The starting design is a nanobody (VHH) directed at an acyl carrier protein from Gammaproteobacteria. All structures and binding effects described here are inferred by computation, and none is measured.

Target sequence: MNKNEIITNIKEKIIFEDLELSEWGHELSDIKDDTLLLSEEGLALDSVDVLDIFVGIQKEYGIDLGTITKELMEKHCQSPLTLAELVIDKCGVS

Starting design: QVQLVESGGGLVQAGGSLRLSCAASGSIFSDYDMGWYRQAPGKQRELVAVITEGGRIKYADSVEGRSTISSDNAKNTVYLQLSSLKPEDTAVYYCNAVTVSLDGPLERYDYWGQGTQVTVSS

Predicted complex (target, then binder):
């Protein structure tokens, strides 16, 4: 699995589909690789959404993120790109 | 811990309106995503409306244009105004509060009310 495939899967399945963003008025095209997830300038997701994203990543990629903390959220849940980098780091994909 | 008490249900004729209320106690109301769900006999519980702590609002397609969710943080109360009611809106309506603890591990907490019956006659 490569970085572009991971980013695409995070945007399409983990974020858009699993969080049901069409019901909040979004289209898939609203999500770019660097779209801010938590900011009002981006998707304005909240901590409930963050938990769902991390659970989704663990399930999709079979990884254990350990204790999901505020630090993990702030460091890795900035954009689809930073989430993909987290997945690559945990899976050892080069 | 949060306790939720719904009120305002009852029997109403098709085309009528009801206002449901959910009073919350035990915690700071503004830290919660608040929602209304309903369950008709023999069906799964389904979303009706959600208002997030930040004020974003979502409606299920089945009630869009016929419902309004709002909150009064000073009273720790969330409201659901239903209008143009149909017999298929007959269900038990449940208030829901969701928060995520940020002290230590992020943990999700869901709280549910006891439900209030809405019955729409034809």
């Amino acid at each position: 699995m490569n970085k572009n495939e991971i980013i695409t899967n995070i945007k399409e399945k983990i974020i858009f589909e699993d969080l049901e963003l069409s019901e909040w008025g979004h289209e898939l095209s609203d999500i770019k690789d660097d779209t801010l997830l938590l900011s009002e300038e981006g998707l304005a997701l909240d901590s409930v959404d963050v938990l769902d994203i991390f659970v989704g990543i663990q399930k999709e990629y079979g990884i254990d993120l350990g204790t999901i903390t505020k630090e993990l959220m702030e460091k890795h849940c900035q954009s689809p790109l930073t989430l993909a980098e987290l997945v690559i780091d945990k899976c050892g994909v080069s | 811990q949060v306790q939720l008490v719904e009120s305002g249900g009852g029997l109403v004729q098709a085309g009528g309106s009801l206002r449901l209320s959910c009073a919350a106690s035990g915690s700071i109301f503004s830290d919660y995503d608040m929602g209304w769900y309903r369950q008709a006999p023999g069906k799964q519980r389904e979303l009706v409306a959600v208002i997030t702590e930040g004020g974003r609002i979502k409606y299920a397609d089945s009630v869009e244009g016929r419902s309004t969710i709002s909150s009064d943080n000073a009273k720790n109360t969330v409201y659901l105004q239903l209008s143009s009611l149909k017999p298929e809106d007959t269900a038990v309506y449940y208030c829901n509060a969701v928060t995520v603890s940020l002290d230590g591990p992020l943990e999700r907490y869901d709280y549910w009310g006891q439900g209030t019956q809405v019955t729409v006659s034809s």

The binder engages two nonpolar areas of the target. In CDR2, Val50, Thr52, Arg56 and Lys58 gather around target Trp24, while Arg56 and Lys58 also form salt bridges with target Asp49 and Glu20, respectively. In CDR3, Val98 and Val100 rest on the target helix carrying Val48 and Leu51, and Pro105 and Leu106 lie along the target stretch from Thr67 to Lys70. Asp33 of CDR1 sits near a like charge, target Asp46.

## Candidate 1: position 106

Leu106→Val ranks far lower than the starting design. The CDR3 leucine lies against target Leu51, Ile68, Thr69 and Lys70, and its backbone hydrogen-bonds to that of Ile68. With valine, no reliable binding pose emerges. Branching next to the main chain may disturb this backbone pairing.

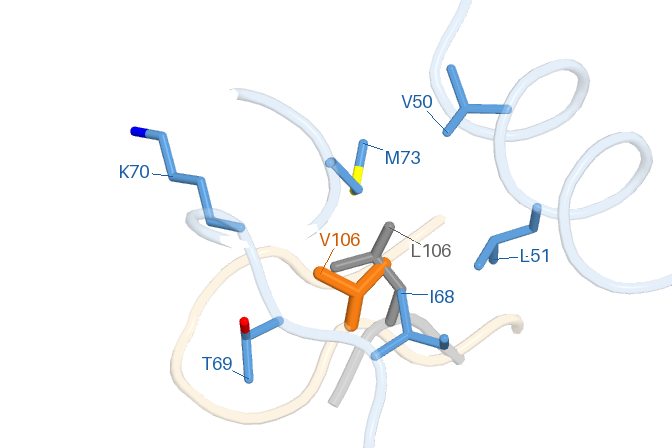
Leu106→Val near target Leu51 and Ile68, with the old side chain gray, the new one orange and target residues blue. These views use one predicted model apiece and draw its polar contacts as dashes; the text goes by what most predictions agree on, which may be fewer bonds.

## Candidate 2: positions 50, 58 and 106

Val50→Ala + Lys58→Ser + Leu106→Ile underperforms badly in silico, and its placement is uncertain. The CDR2 substitutions shorten side chains that cover target Trp24 and remove the charge paired with target Glu20. Isoleucine, like valine, branches near the backbone. Any of these changes could contribute.

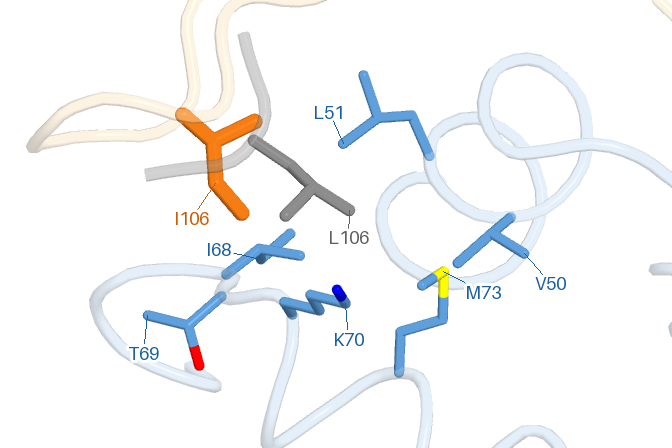
Leu106→Ile, overlaid on the earlier pose, near target Leu51, Ile68 and Lys70.

## Candidate 3: position 106

Leu106→Phe ranks worse than the starting design. Phenylalanine keeps the leucine's contacts, including the backbone hydrogen bond, and also reaches target Met73. The contacts do not explain the decline, but they show that touching more of the target need not help.

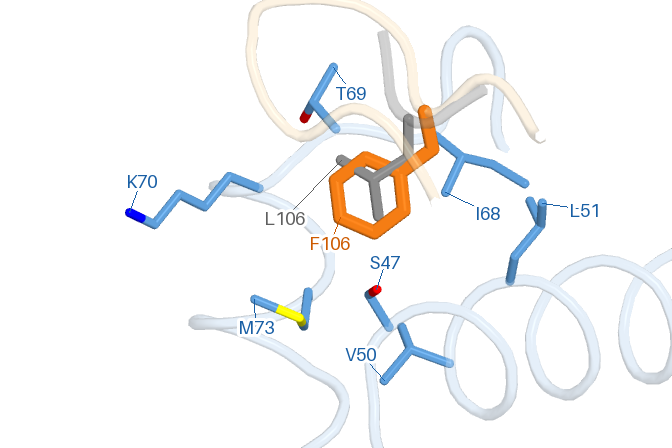
Leu106→Phe beside target Leu51, Ile68 and Met73.

## Candidate 4: position 58

Lys58→Glu is computed to be strongly unfavorable. The CDR2 lysine pairs with target Glu20 and leans on Glu23 and Trp24, whereas the glutamate variant cannot be placed with confidence. The reversal probably turns attraction into repulsion from both target glutamates.

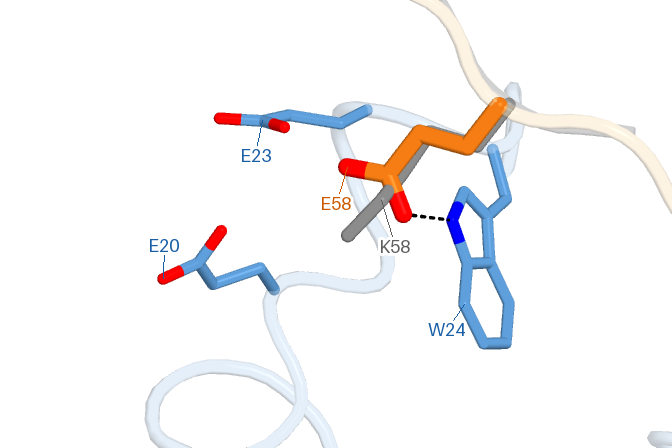
Lys58→Glu with target Glu20, Glu23 and Trp24.

## Candidate 5: positions 50, 56 and 57

With Val50→Thr + Arg56→His + Ile57→Glu, predicted binding is greatly reduced, and no dependable pose remains. Histidine, shorter and mostly neutral, is unlikely to reproduce the arginine's salt bridge to target Asp49 and hydrogen bond to the Ala44 backbone. The other two substitutions add polarity near target Trp24, so the cause is not isolated.

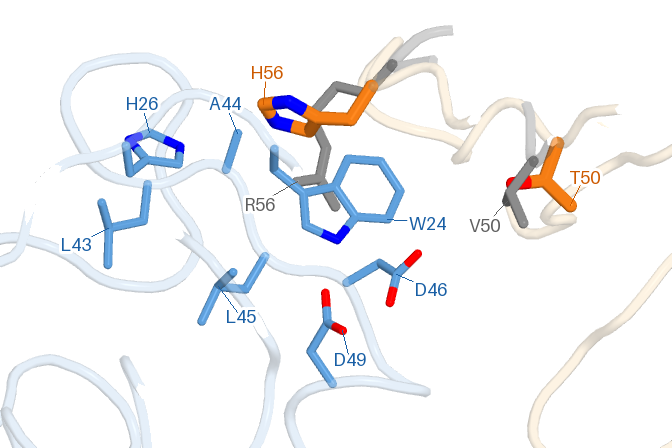
Arg56→His and Val50→Thr near target Trp24, Ala44 and Asp49.

## Candidate 6: positions 33, 58 and 104

Asp33→Glu + Lys58→Glu + Gly104→Asp ranks far worse, with an unresolved binding mode. Position 33 stays acidic, and a CDR3 glycine that grazes target Thr69 and Lys70 gains a charge. The reversal at position 58, already damaging alone, could account for the result.

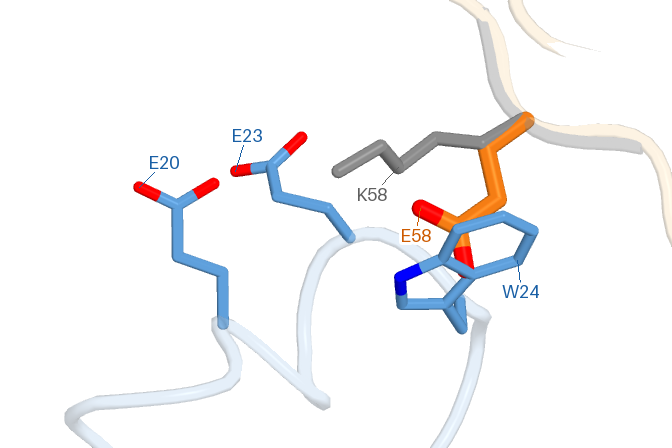
Lys58→Glu, superimposed on the earlier pose, beside target Glu20, Glu23 and Trp24.

## Candidate 7: position 58

Lys58→Arg ranks higher than the starting design and becomes the running best. Arginine retains the salt bridge to target Glu20 and the packing against Glu23 and Trp24. Since the partners are the same, the gain may reflect how well its flat guanidinium group suits both a carboxylate and an aromatic ring.

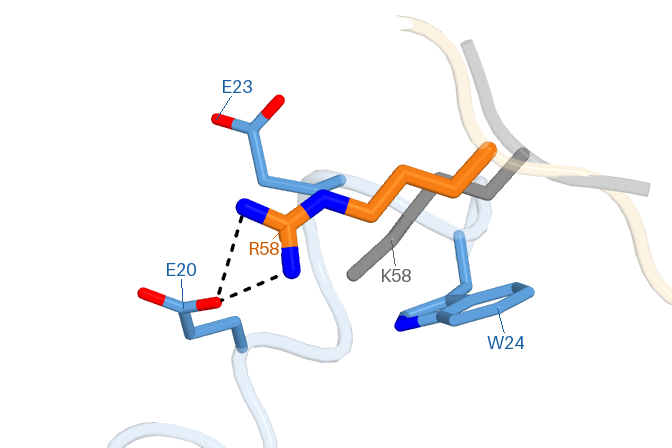
Lys58→Arg with target Glu20, Glu23 and Trp24.

## Candidate 8: positions 53, 56 and 104

Glu53→Tyr + Arg56→Gln + Gly104→Ala ranks far below the new running best and yields no trustworthy pose. Tyrosine removes a CDR2 negative charge near target Asp46, but neutral glutamine cannot keep the salt bridge to target Asp49. That loss is a plausible cause, although added bulk at 53 or 104 may also matter.

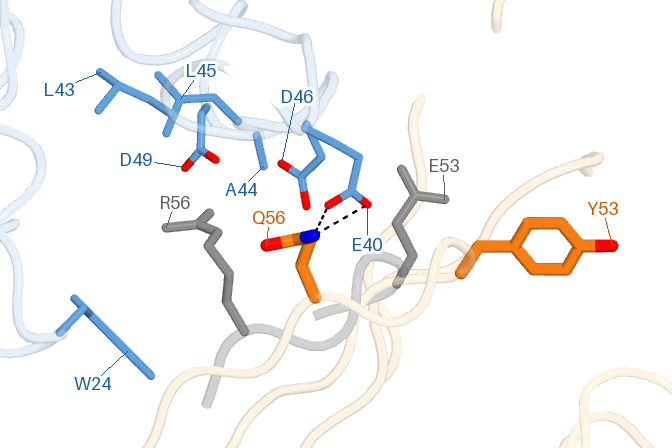
Arg56→Gln and Glu53→Tyr near target Trp24, Asp46 and Asp49.

## Candidate 9: position 98

Val98→Tyr sharply reduces predicted binding. In the running best, this CDR3 valine only brushes target Val48, and with tyrosine the complex is no longer confidently modelled. Light contact evidently need not mean there is room for an aromatic ring.

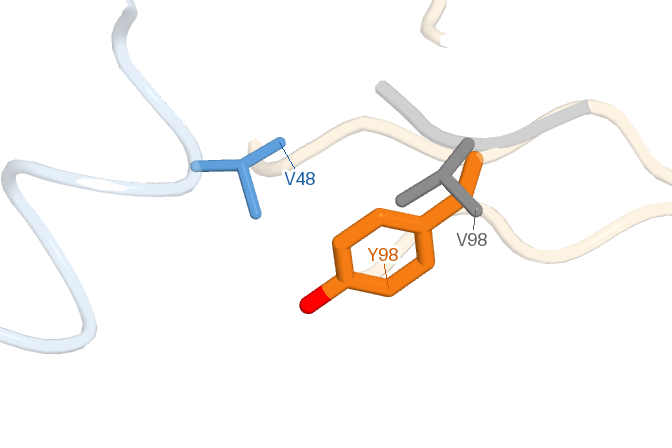
Val98→Tyr, overlaid on the earlier pose, beside target Val48.

## Candidate 10: positions 56, 98 and 106

Arg56→Gly + Val98→Leu + Leu106→Gln is computed to be highly unfavorable, and its pose is uncertain. Glycine deletes the side chain spanning target Trp24 and Asp49, leucine adds bulk near target Val48, and glutamine brings polarity toward target Leu51 and Ile68. Their effects cannot be separated.

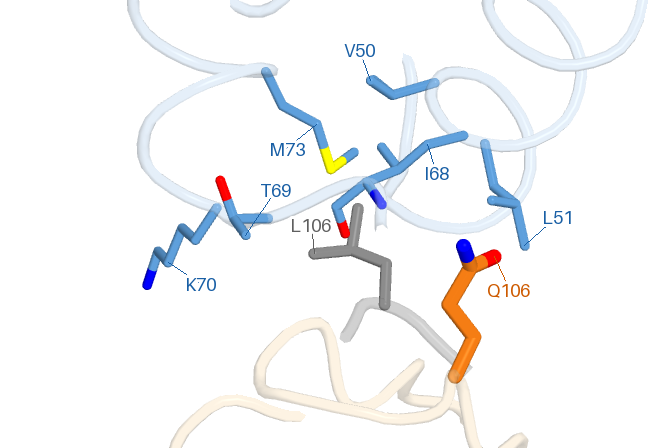
Leu106→Gln near target Leu51, Ile68 and Lys70.

## Candidate 11: position 99

Thr99→Phe leaves predicted binding essentially unchanged, and the running best stands. Neither residue makes a persistent target contact, which probably explains why this CDR3 position accepts a large ring.

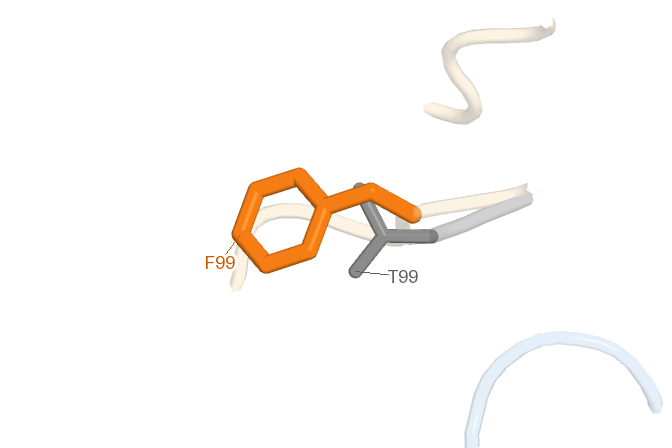
Thr99→Phe, with no target residue close enough to be drawn.

## Candidate 12: position 102

Leu102→Ala ranks much lower. This CDR3 leucine only skims target Ser47, Lys70 and Met73, yet the alanine variant has no reliable pose. Such light contacts do not explain the size of the loss; the leucine may help shape the loop.

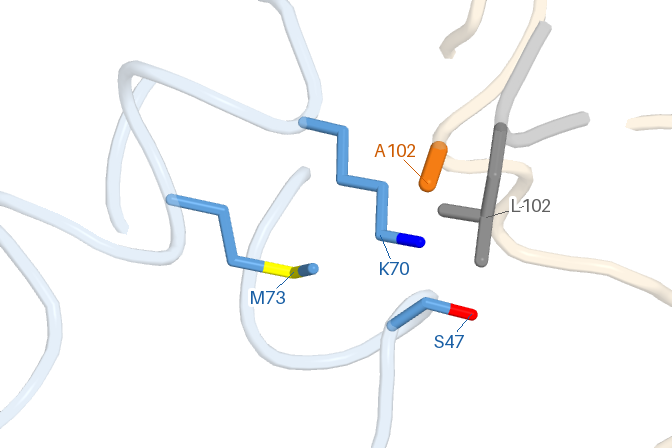
Leu102→Ala, placed on the earlier pose, near target Ser47, Lys70 and Met73.

## Candidate 13: positions 33, 54 and 99

Asp33→Arg + Gly54→Asn + Thr99→Phe outperforms the running best in silico, and all three substitutions are carried forward. Where aspartate faced a like charge, Arg33 forms salt bridges with target Asp46 and Asp49 and rests against Val48. Asn54 hydrogen-bonds to the target backbone at Ala44 and Leu45, where glycine had no lasting contact.

Elsewhere, binder Glu53 gains a hydrogen bond to target Ser47, and binder Val98 settles against target Val48. Phe99 still has no steady partner and was neutral alone, so the benefit probably comes from Arg33, Asn54 or both.

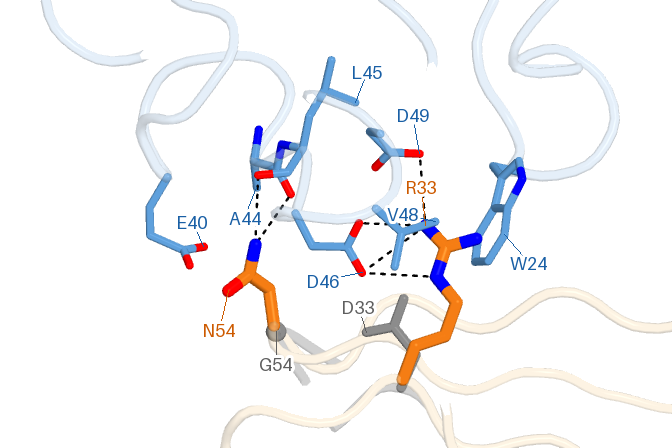
Asp33→Arg and Gly54→Asn with target Ala44, Leu45, Asp46 and Asp49.

## Candidate 14: positions 53, 98 and 104

Glu53→Ser + Val98→Tyr + Gly104→Phe ranks far worse than the updated running best. Serine gives up the contacts with target Asp46 and Ser47, which binder Asp31 now engages. Tyr98 still meets target Val48, and Phe104 only grazes target Thr69 and Lys70. The tyrosine is a likely contributor, given its earlier effect alone.

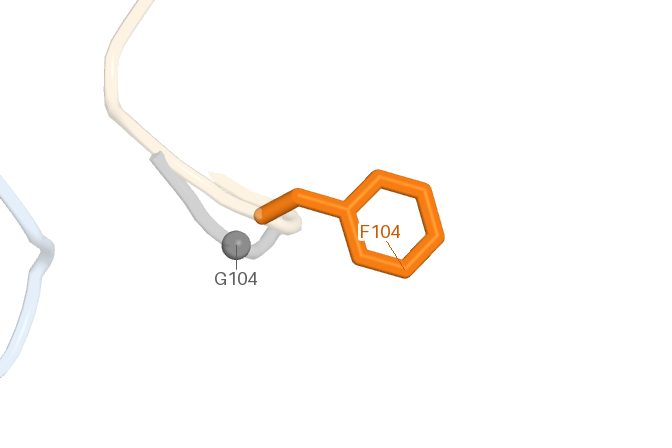
Gly104→Phe, with no target residue near enough to be drawn.

## Candidate 15: positions 56, 100 and 105

Predicted binding falls steeply with Arg56→Asn + Val100→Gly + Pro105→Ser. Asn56 loses the arginine's hold on target Trp24 and Asp49, Gly100 scarcely reaches the target helix, and Ser105 leaves target Thr67. The binder shifts, breaking the bridge from its Arg58 to target Glu20. New contacts, such as binder Leu47 against target Trp24, apparently do not compensate.

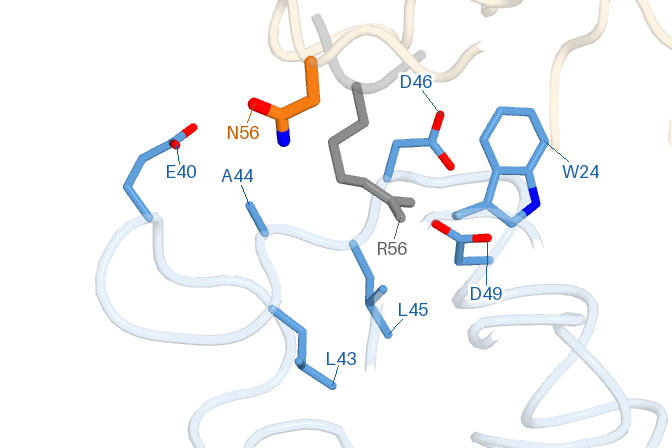
Arg56→Asn near target Trp24, Glu40, Ala44 and Asp49.

## Candidate 16: positions 58, 106 and 108

Arg58→Ser + Leu106→Glu + Arg108→Val underperforms by a wide margin in silico. Ser58 touches target Trp24 and hydrogen-bonds to the Glu23 backbone, but the Glu20 salt bridge is gone. Glu106 sets a charge against nonpolar target Leu51 and Ile68, and Val108 drops faint contacts with target Val48 and Asp52. Each substitution makes the binder more negative, which probably suits this acidic surface poorly.

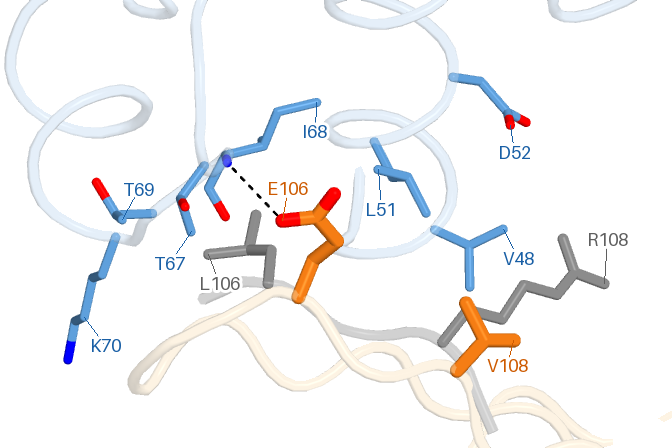
Leu106→Glu and Arg108→Val near target Leu51, Asp52 and Ile68.

## Candidate 17: position 106

Leu106→Ala ranks about level with the running best and is not adopted. Alanine keeps the packing and backbone hydrogen bond with target Ile68 but loses the leucine's other contacts. Binder Leu102 now presses against target Lys70 and Met73, perhaps compensating. In this background, backbone pairing seems to matter more than a large side chain.

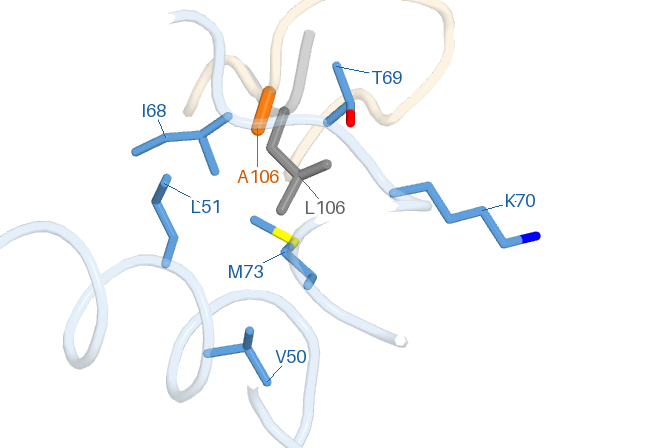
Leu106→Ala beside target Ile68, Lys70 and Met73.

## Candidate 18: positions 57, 102 and 106

Ile57→Thr + Leu102→Phe + Leu106→Gln ranks lower. Thr57 stays marginal to target Trp24. Phe102 spreads over the target helix and the region from Ile68 to Met73, pairing its backbone with that of Lys70. However, Gln106 loses the backbone bond to target Ile68, and binder Pro105 leaves target Thr67. These losses may outweigh the added packing.

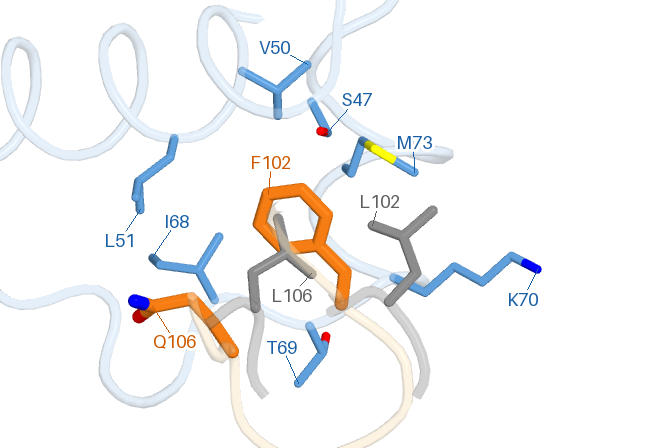
Leu102→Phe and Leu106→Gln with target Leu51, Ile68, Lys70 and Met73.

## The final design and what the target favors

The best design overall is candidate 13, which carries Asp33→Arg + Gly54→Asn + Lys58→Arg + Thr99→Phe. It ranks far better than the starting design, and its interface is predicted with moderate confidence.

Final design: QVQLVESGGGLVQAGGSLRLSCAASGSIFSDYRMGWYRQAPGKQRELVAVITENGRIRYADSVEGRSTISSDNAKNTVYLQLSSLKPEDTAVYYCNAVFVSLDGPLERYDYWGQGTQVTVSS

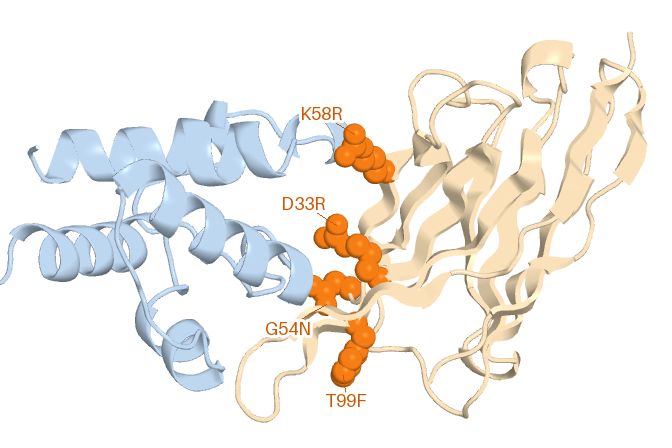
The final complex, with the target pale blue, the binder pale orange and side chains that differ from the start as orange spheres.

The predictions favor long, positively charged side chains facing the target's acids: binder Arg33 at Asp46 and Asp49, Arg56 at Asp49, and Arg58 at Glu20. The last two also surround target Trp24 together with the compact binder residues Val50 and Thr52. The favored design adds hydrogen bonds from Asn54 to the target loop backbone and from Glu53 to target Ser47, though neither is tested alone.

In CDR3, the predictions favor small nonpolar residues at 98 and 100 against the target helix, leucine at 102, and leucine or alanine at 106 with its backbone paired to target Ile68. Position 99 accepts either threonine or phenylalanine. They disfavor an acid at 58, tyrosine at 98, alanine at 102, and valine or phenylalanine at 106. Every candidate that replaces Arg56 also ranks far lower, although always alongside other substitutions.